Mutating a nanobody against an ArsR family regulator

The target is an ArsR family transcriptional regulator from a candidate division TA06 bacterium.

Target sequence: MEDMVRAFSALGNRRRFKIVVSLLESGGITVGEISRWHRIHQTAASRHLRKLEIAGLVRGEQRGPHVYYSAEVDSSSLAIRSILGIIKRSPKRRVK

Starting nanobody, numbered sequentially along the chain: QVQLQESGGGLVQAGGSLRLSCTVSGRTSSVRVMGWFRQAAGKGREFVAAMLWLSGISYHTDSVKGRFTISKDSAKNTMYLQMNSLKPEDTAVYYCAHASSGRGISDPEEWSNWGQGTQVTVSS

Here is the predicted structure of the unmutated complex.
């Protein structure tokens, strides 16, 4: 129950929802790349990513000097996998 | 494999406009990231703009921001580049390209498939 509440709370922001949509499509990318794709400052991108990571929707992975963020499509949480699966299967809702 | 074909290039005076098209065929369900690059004579390929294909989220390099707009028509499997306020330094062969990820989009080596190119010439 807490996993689902955290996930929906994090996704209740249009910017964070769009970031999740893009990560499902782009694969793992850096905070700088998220900043460019979404036209937001890196500080704002980092803040959104932290909220998504705490909610279990995304994960950062260190590779050399960079951290790559990706959607947690293989999460151990059924709630997270189910929510991300719904978003991934909704092609006409991905824009905006 | 994905096949790409550009069209819409030509000769135009500075300040003018052109719209480039990139028709996508083959395994179109595998398309993830589409983009435009350009190559001026004697130079390497330079990133212009990219788009996440399904969502339409897009990004433009700073030198074309506000002048060029990337877009798509999903029903026609076609990507566009609307080029306004053209300058002589925009003269190049323009290529559309496909990539499997949004990582390192400014680097031509991160892109899998390329069209044959369309010439854009902007006279002063």
């Amino acid at each position: 129950m807490e996993d689902m509440v955290r996930a929906f709370s994090a996704l209740g922001n249009r910017r964070r929802f769009k970031i999740v949509v893009s990560l499902l499509e782009s694969g793992g990318i850096t905070v700088g790349e998220i900043s460019r794709w979404h036209r937001i400052h890196q500080t704002a991108a980092s803040r959104h990513l932290r909220k998504l990571e705490i909610a279990g929707l995304v994960r950062g992975e260190q590779r050399g000097p960079h951290v790559y963020y990706s959607a947690e499509v293989d999460s151990s949480s059924l709630a997270i996998r189910s929510i991300l699966g719904i978003i991934k299967r909704s092609p006409k809702r991905r824009v905006k | 494999q994905v096949q790409l074909q550009e069209s819409g290039g030509g000769l135009v005076q500075a300040g003018g406009s052109l719209r480039l098209s990139c028709t996508v065929s083959g395994r179109t369900s595998s398309v993830r990231v589409m983009g435009w690059f350009r190559q001026a004579a004697g130079k390497g390929r330079e990133f212009v703009a990219a788009m996440l294909w399904l969502s339409g989220i897009s990004y433009h390099t700073d030198s074309v921001k506000g002048r060029f707009t990337i877009s798509k028509d999903s029903a026609k499997n076609t990507m566009y580049l609307q080029m306004n306020s053209l300058k002589p330094e925009d003269t190049a062969v323009y290529y559309c390209a496909h990539a499997s990820s949004g990582r390192g989009i400014s680097d031509p080596e991160e892109w899998s498939n390329w069209g044959q190119g369309t010439q854009v010439t902007v006279s002063s």

All structures and binding effects here are computed, and none has been tested experimentally.

With A50F+S55R+S101A, predicted binding weakens sharply relative to the starting design, our baseline. The variant has no reliable placement on the target, so only the old contacts offer clues. In the binder's CDR2, A50 rests against target W37, and S55 hydrogen-bonds to target E25 through both backbone and side chain. S101 in CDR3 only grazes target S26. Arginine might seem a good partner for E25, but its long side chain may not reproduce serine's short-range bond.

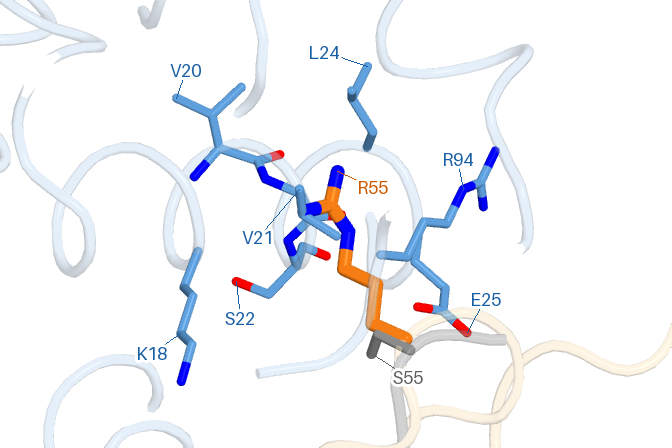
S55R, overlaid on the baseline pose near target V21, S22 and E25, with the old side chain gray, the new one orange and target residues blue. Only one of the repeated predictions is pictured each time, with dashes for its possible hydrogen bonds; only those that persist from model to model count as bonds in the text.

The S58G+Y59R+G102Q variant is predicted to bind much less tightly than the baseline, and its position on the target is uncertain. Binder S58 loses the hydroxyl that bonds to target R39. Binder Y59, which lies against target R36 and W37, becomes a positive residue that R36 could repel. G102 makes a backbone-to-backbone hydrogen bond with target S26, an approach that may leave little room for glutamine.

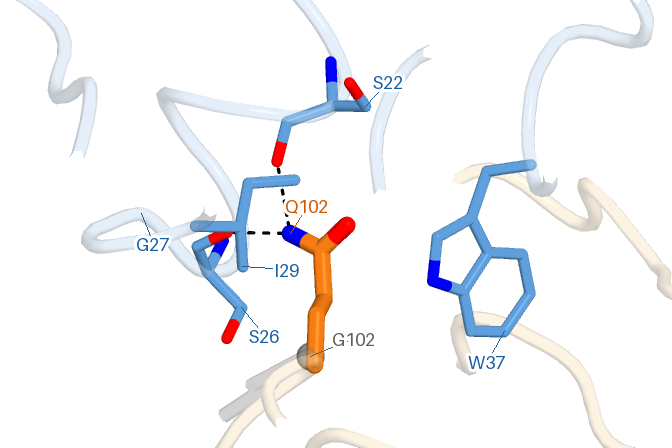
G102Q beside target S22, S26, I29 and W37.

With S55W+R103Q+I105S, the modeled grip is far worse, and no dependable complex emerges. Tryptophan replaces the binder hydroxyl that bonds to target E25. In CDR3, R103 had bonded to the backbone of target G28 and leaned on Y68, while I105 had covered target W37. Any of these changes could contribute.

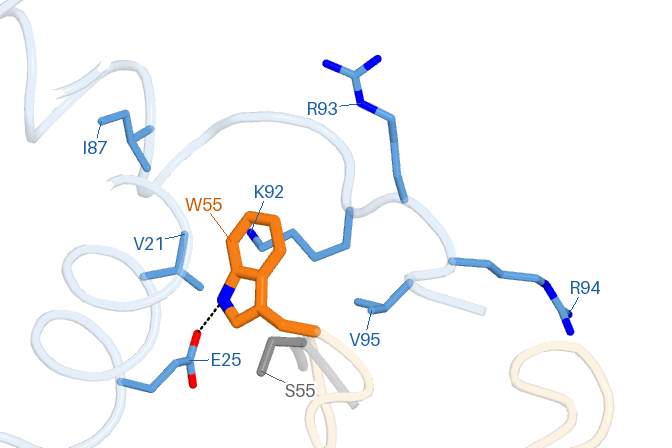
S55W among target V21, E25, K92 and R94.

For A50I+S55L+I57D+G104E, predicted affinity is much lower, with no settled binding geometry. Binder A50 and I57 both touch target W37 in the baseline, and aspartate is a poor chemical substitute against that aromatic ring. Leucine cannot supply the side-chain bond from S55 to target E25. G104 bonds through its backbone to target E33, so glutamate here risks pairing like charges.

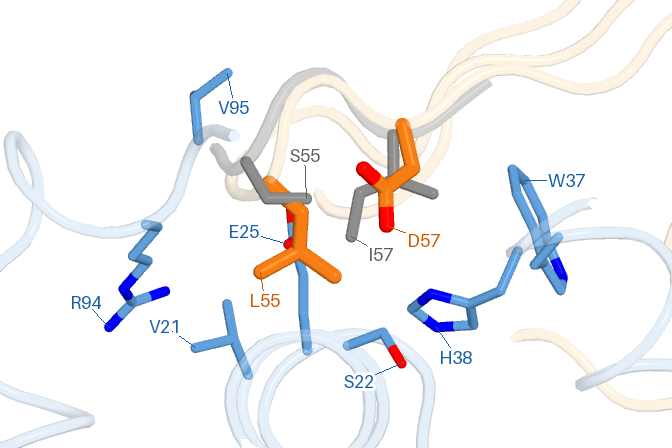
S55L and I57D, overlaid on the baseline pose near target E25, W37 and H38.

Judged against the baseline, the computed hold of L52I+L54F+S55G+I57F is far looser. Binder L52 spans target S22, E25, S26 and W37, whereas I52 keeps only E25 and W37. F57 leaves W37 for target K18, V21, S22 and H38. F54 touches target E25 and K92, but binder positions 53, 54 and 55 all lose their hydrogen bonds to E25. A new bond from binder R32 to the E25 backbone and the added aromatic contacts apparently fail to compensate.

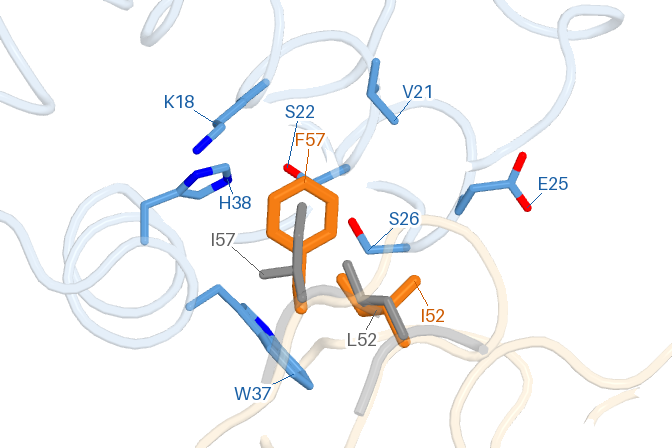
I57F and L52I with target K18, V21, S22, E25, W37 and H38.

The L52I+I57L+R103L variant is expected to bind far less avidly than the baseline, and it cannot be positioned with confidence. Swapping leucine and isoleucine moves a branch point, which could disturb how binder positions 52 and 57 fit against target W37. Leucine at 103 also lacks the group with which arginine bonds to target G28.

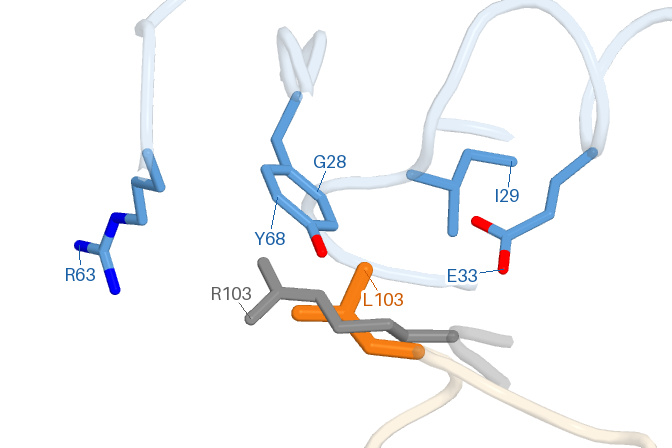
R103L, overlaid on the baseline pose near target G28, E33, R63 and Y68.

With L52V+G102K+R103N, expected binding falls steeply and the modeled placement is unreliable. Valine shortens the binder side chain that reaches target S22, E25, S26 and W37. Lysine adds bulk where the binder backbone meets target S26, and asparagine may be too short to keep R103's contacts with target G28 and Y68.

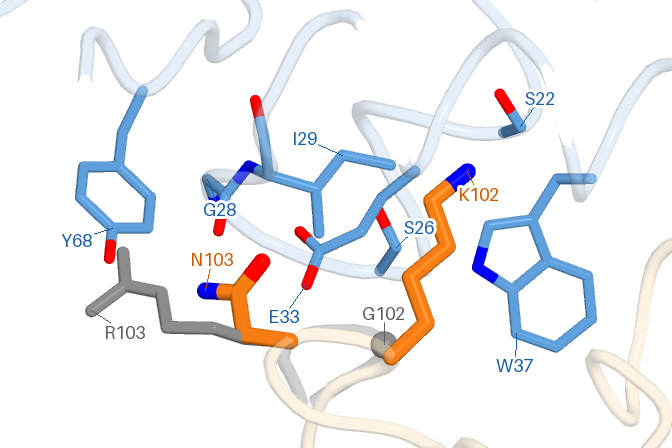
R103N and G102K, overlaid on the baseline pose near target S26, G28, E33 and Y68.

The R32Y+M51V+G102M variant is predicted to bind much less tightly, without a clear docking position. Binder R32 in CDR1 and M51 in CDR2 only brush target E25 and W37, respectively. Suspicion therefore falls on replacing G102 beside target S26, although the other two residues could matter for supporting the binder's loops.

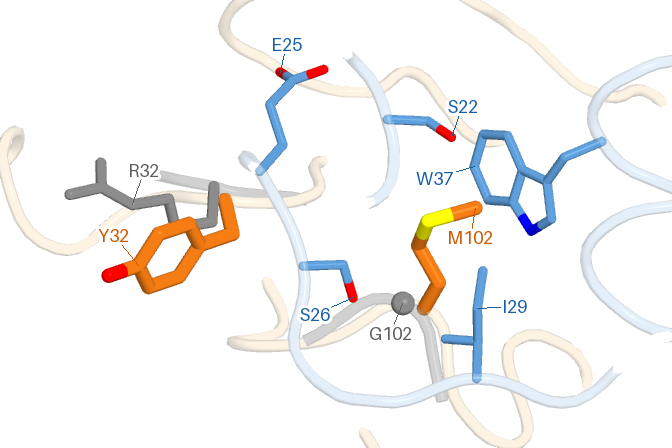
G102M and R32Y near target S22, E25, S26 and W37.

With G56E+R103S+I105T, the binder is predicted to grip the target better, and this variant becomes the baseline. Binder R103 had contacted target G28 and Y68, but also sat near the like-charged target R63. S103 instead hydrogen-bonds to target E33. T105 only skims target W37, while binder I57 gains contact with target H38. E56 has no lasting contact, where glycine had grazed target V95.

Trading charge repulsion for a hydrogen bond is a plausible explanation, though none of these mutations is tested alone. The earlier variants with glutamine, leucine or asparagine at 103 also removed the charge, so that step does not guarantee a gain.

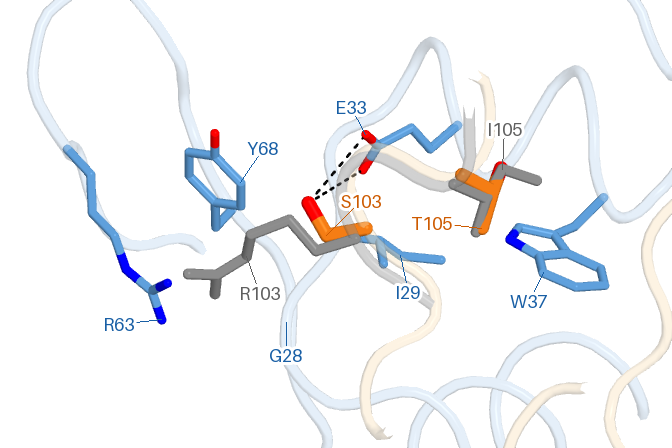
R103S and I105T with target G28, E33, W37, R63 and Y68.

For L52P+L54E+S55R+S103R, predicted affinity is far below the new baseline, and no trustworthy arrangement is found. Proline constrains the CDR2 backbone at the binder's broad L52 contact. L54E puts a negative charge beside target E25, and S55R removes the hydroxyl bonded to it. Restoring binder R103 gives up the serine that bonds to target E33.

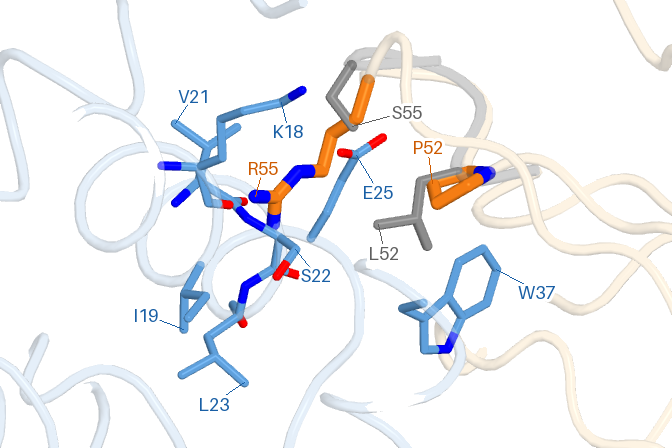
S55R and L52P, overlaid on the baseline pose near target V21, S22, E25 and W37.

The computed hold of R32Y+L52F+S58R+S101F is much looser, leaving its orientation unresolved. Phenylalanine may crowd the space that binder L52 fills between target S22, E25, S26 and W37. Arginine at 58 brings a positive charge toward target R39. Binder positions 32 and 101 made only glancing contacts, which say little about room for aromatic rings.

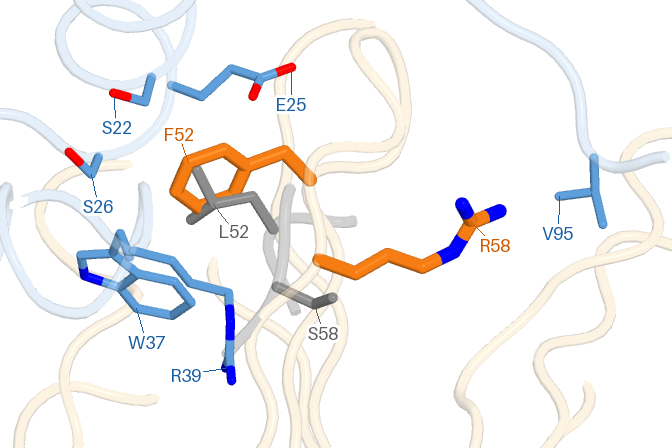
L52F and S58R near target S22, E25, S26, W37 and R39.

The S106E+D107N+E110A+S112E variant is predicted to bind more avidly than the baseline, and all four mutations carry forward. None of these CDR3 positions had a persistent target contact. Now binder E106 forms a salt bridge with target R36, while the other three still make no steady contact. The new charge pair is the most visible explanation, but indirect effects on loop shape cannot be excluded.

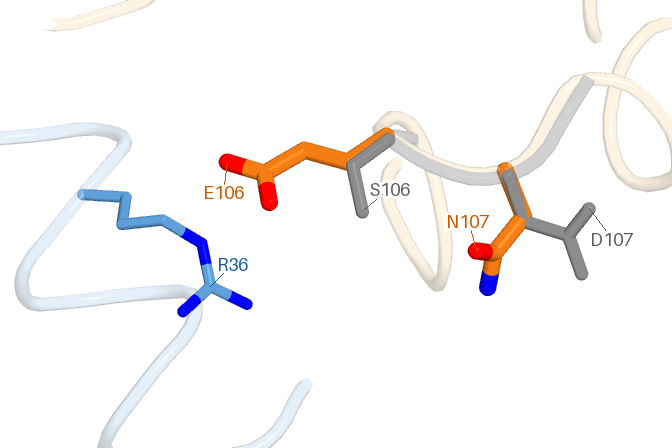
S106E and D107N, shown with target R36.

With S55Y+S58I+Y59L, predicted binding weakens greatly. Binder Y55 keeps its backbone bond to target E25 and rests against V21, E25 and K92, but serine's side-chain bond is gone. Binder S58, which in this baseline holds target R39 through its backbone alone, becomes an isoleucine that merely grazes W37. L59 still touches target R36 and W37. Binder R32, L54 and E56 gain contacts with target E25, K92 and R94, respectively, yet these seem not to offset the lost hydrogen bonds.

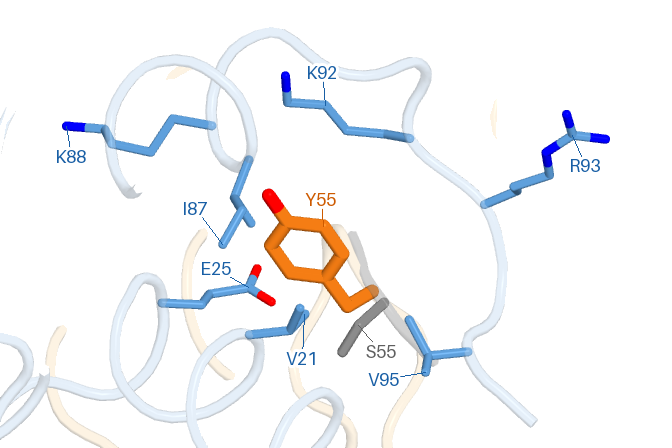
S55Y among target V21, E25, I87 and K92.

The M51I+L52I+G102Y+E106Y variant is expected to bind far less tightly, and the model offers no credible placement. Tyrosine at binder position 106 cannot form the salt bridge with target R36. Another tyrosine replaces G102, whose backbone bonds to both target S26 and W37 in this baseline. Binder L52 is reshaped too, along with the marginal W37 contact at M51, so no single cause stands out.

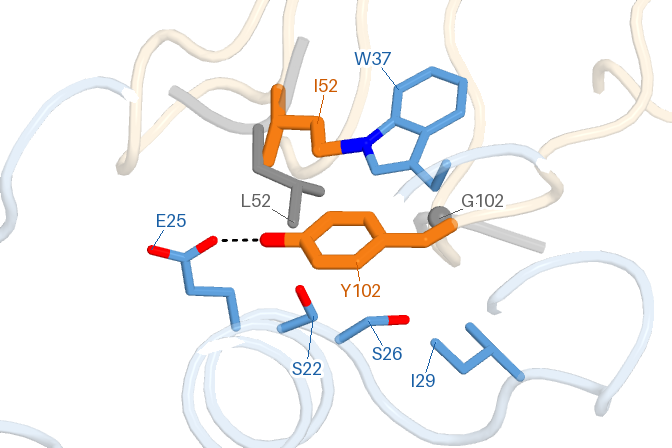
G102Y and L52I beside target S22, E25, S26 and W37.

With L54M+S58R+Y59L+T105H, the modeled grip is much worse. Binder M54 retains its interactions with target E25 and adds K92, while L59 stays against target R36 and W37. However, R58 loses the bond to target R39, and H105 only brushes target E33, R36 and W37. Unmutated binder residues suffer as well: L52 loses target S26, I57 loses H38, and G102 loses its bond to W37. This suggests a shift in the overall fit.

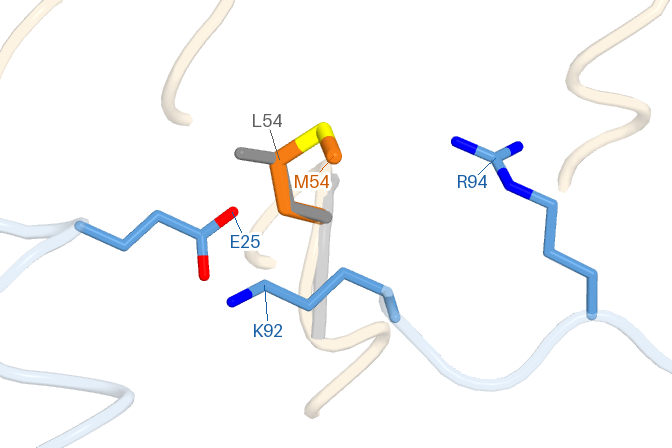
L54M with target E25, K92 and R94.

For A50F+S58Y+G104K, predicted affinity is far lower. Binder F50 still touches target W37, and Y58 lies against target R39 in place of the hydrogen bond. K104 keeps the backbone bond to target E33 without gaining a salt bridge. Meanwhile, binder V33 and Y59 lose W37, and L52 loses target S26. The larger side chains may be wedging their neighbors away from the target.

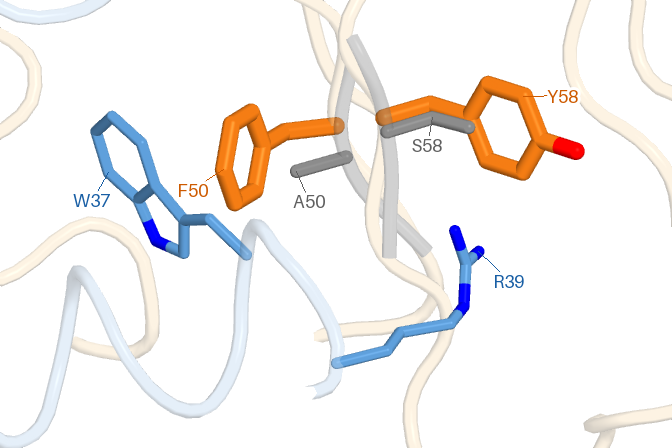
S58Y and A50F beside target W37 and R39.

The best design is thus G56E+R103S+I105T+S106E+D107N+E110A+S112E. It has a confidently modeled interface and is predicted to bind far better than the starting nanobody.

Final sequence: QVQLQESGGGLVQAGGSLRLSCTVSGRTSSVRVMGWFRQAAGKGREFVAAMLWLSEISYHTDSVKGRFTISKDSAKNTMYLQMNSLKPEDTAVYYCAHASSGSGTENPEAWENWGQGTQVTVSS

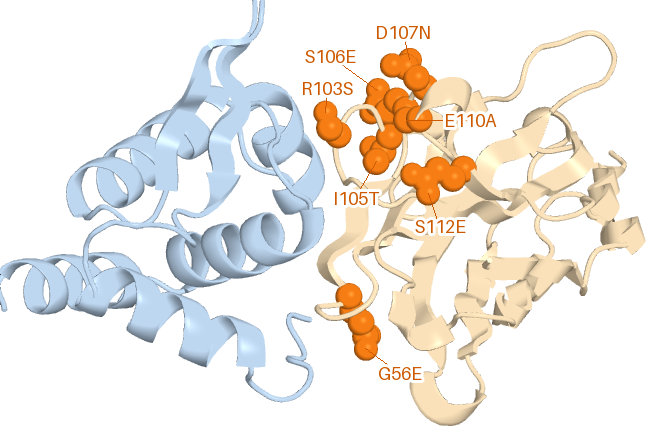
The final complex, with the target pale blue, the binder pale orange and the side chains that differ from the start as orange spheres.

The predictions favor a close hydrophobic fit around target W37, supplied by binder V33, A50, L52, I57 and Y59. They favor keeping alanine small at 50, leucine at 52 to reach target S22, E25 and S26, isoleucine at 57 to reach H38, and tyrosine at 59 against R36.

Around that core, they favor hydrogen bonds from backbones and small side chains. Binder L54 and S55 hold target E25, S58 holds R39, G102 holds S26 and W37, and S103 and G104 hold E33. An acidic side chain at binder position 106 complements target R36.

The predictions disfavor bulky replacements for these serines and glycines, reshaping L52, and placing like charges near target E25, E33, R36, R39 or R63. Because every variant combines mutations, these preferences are inferences from groups of changes. Overall, they favor preserving the CDR2 contacts while tuning the polar side chains of CDR3.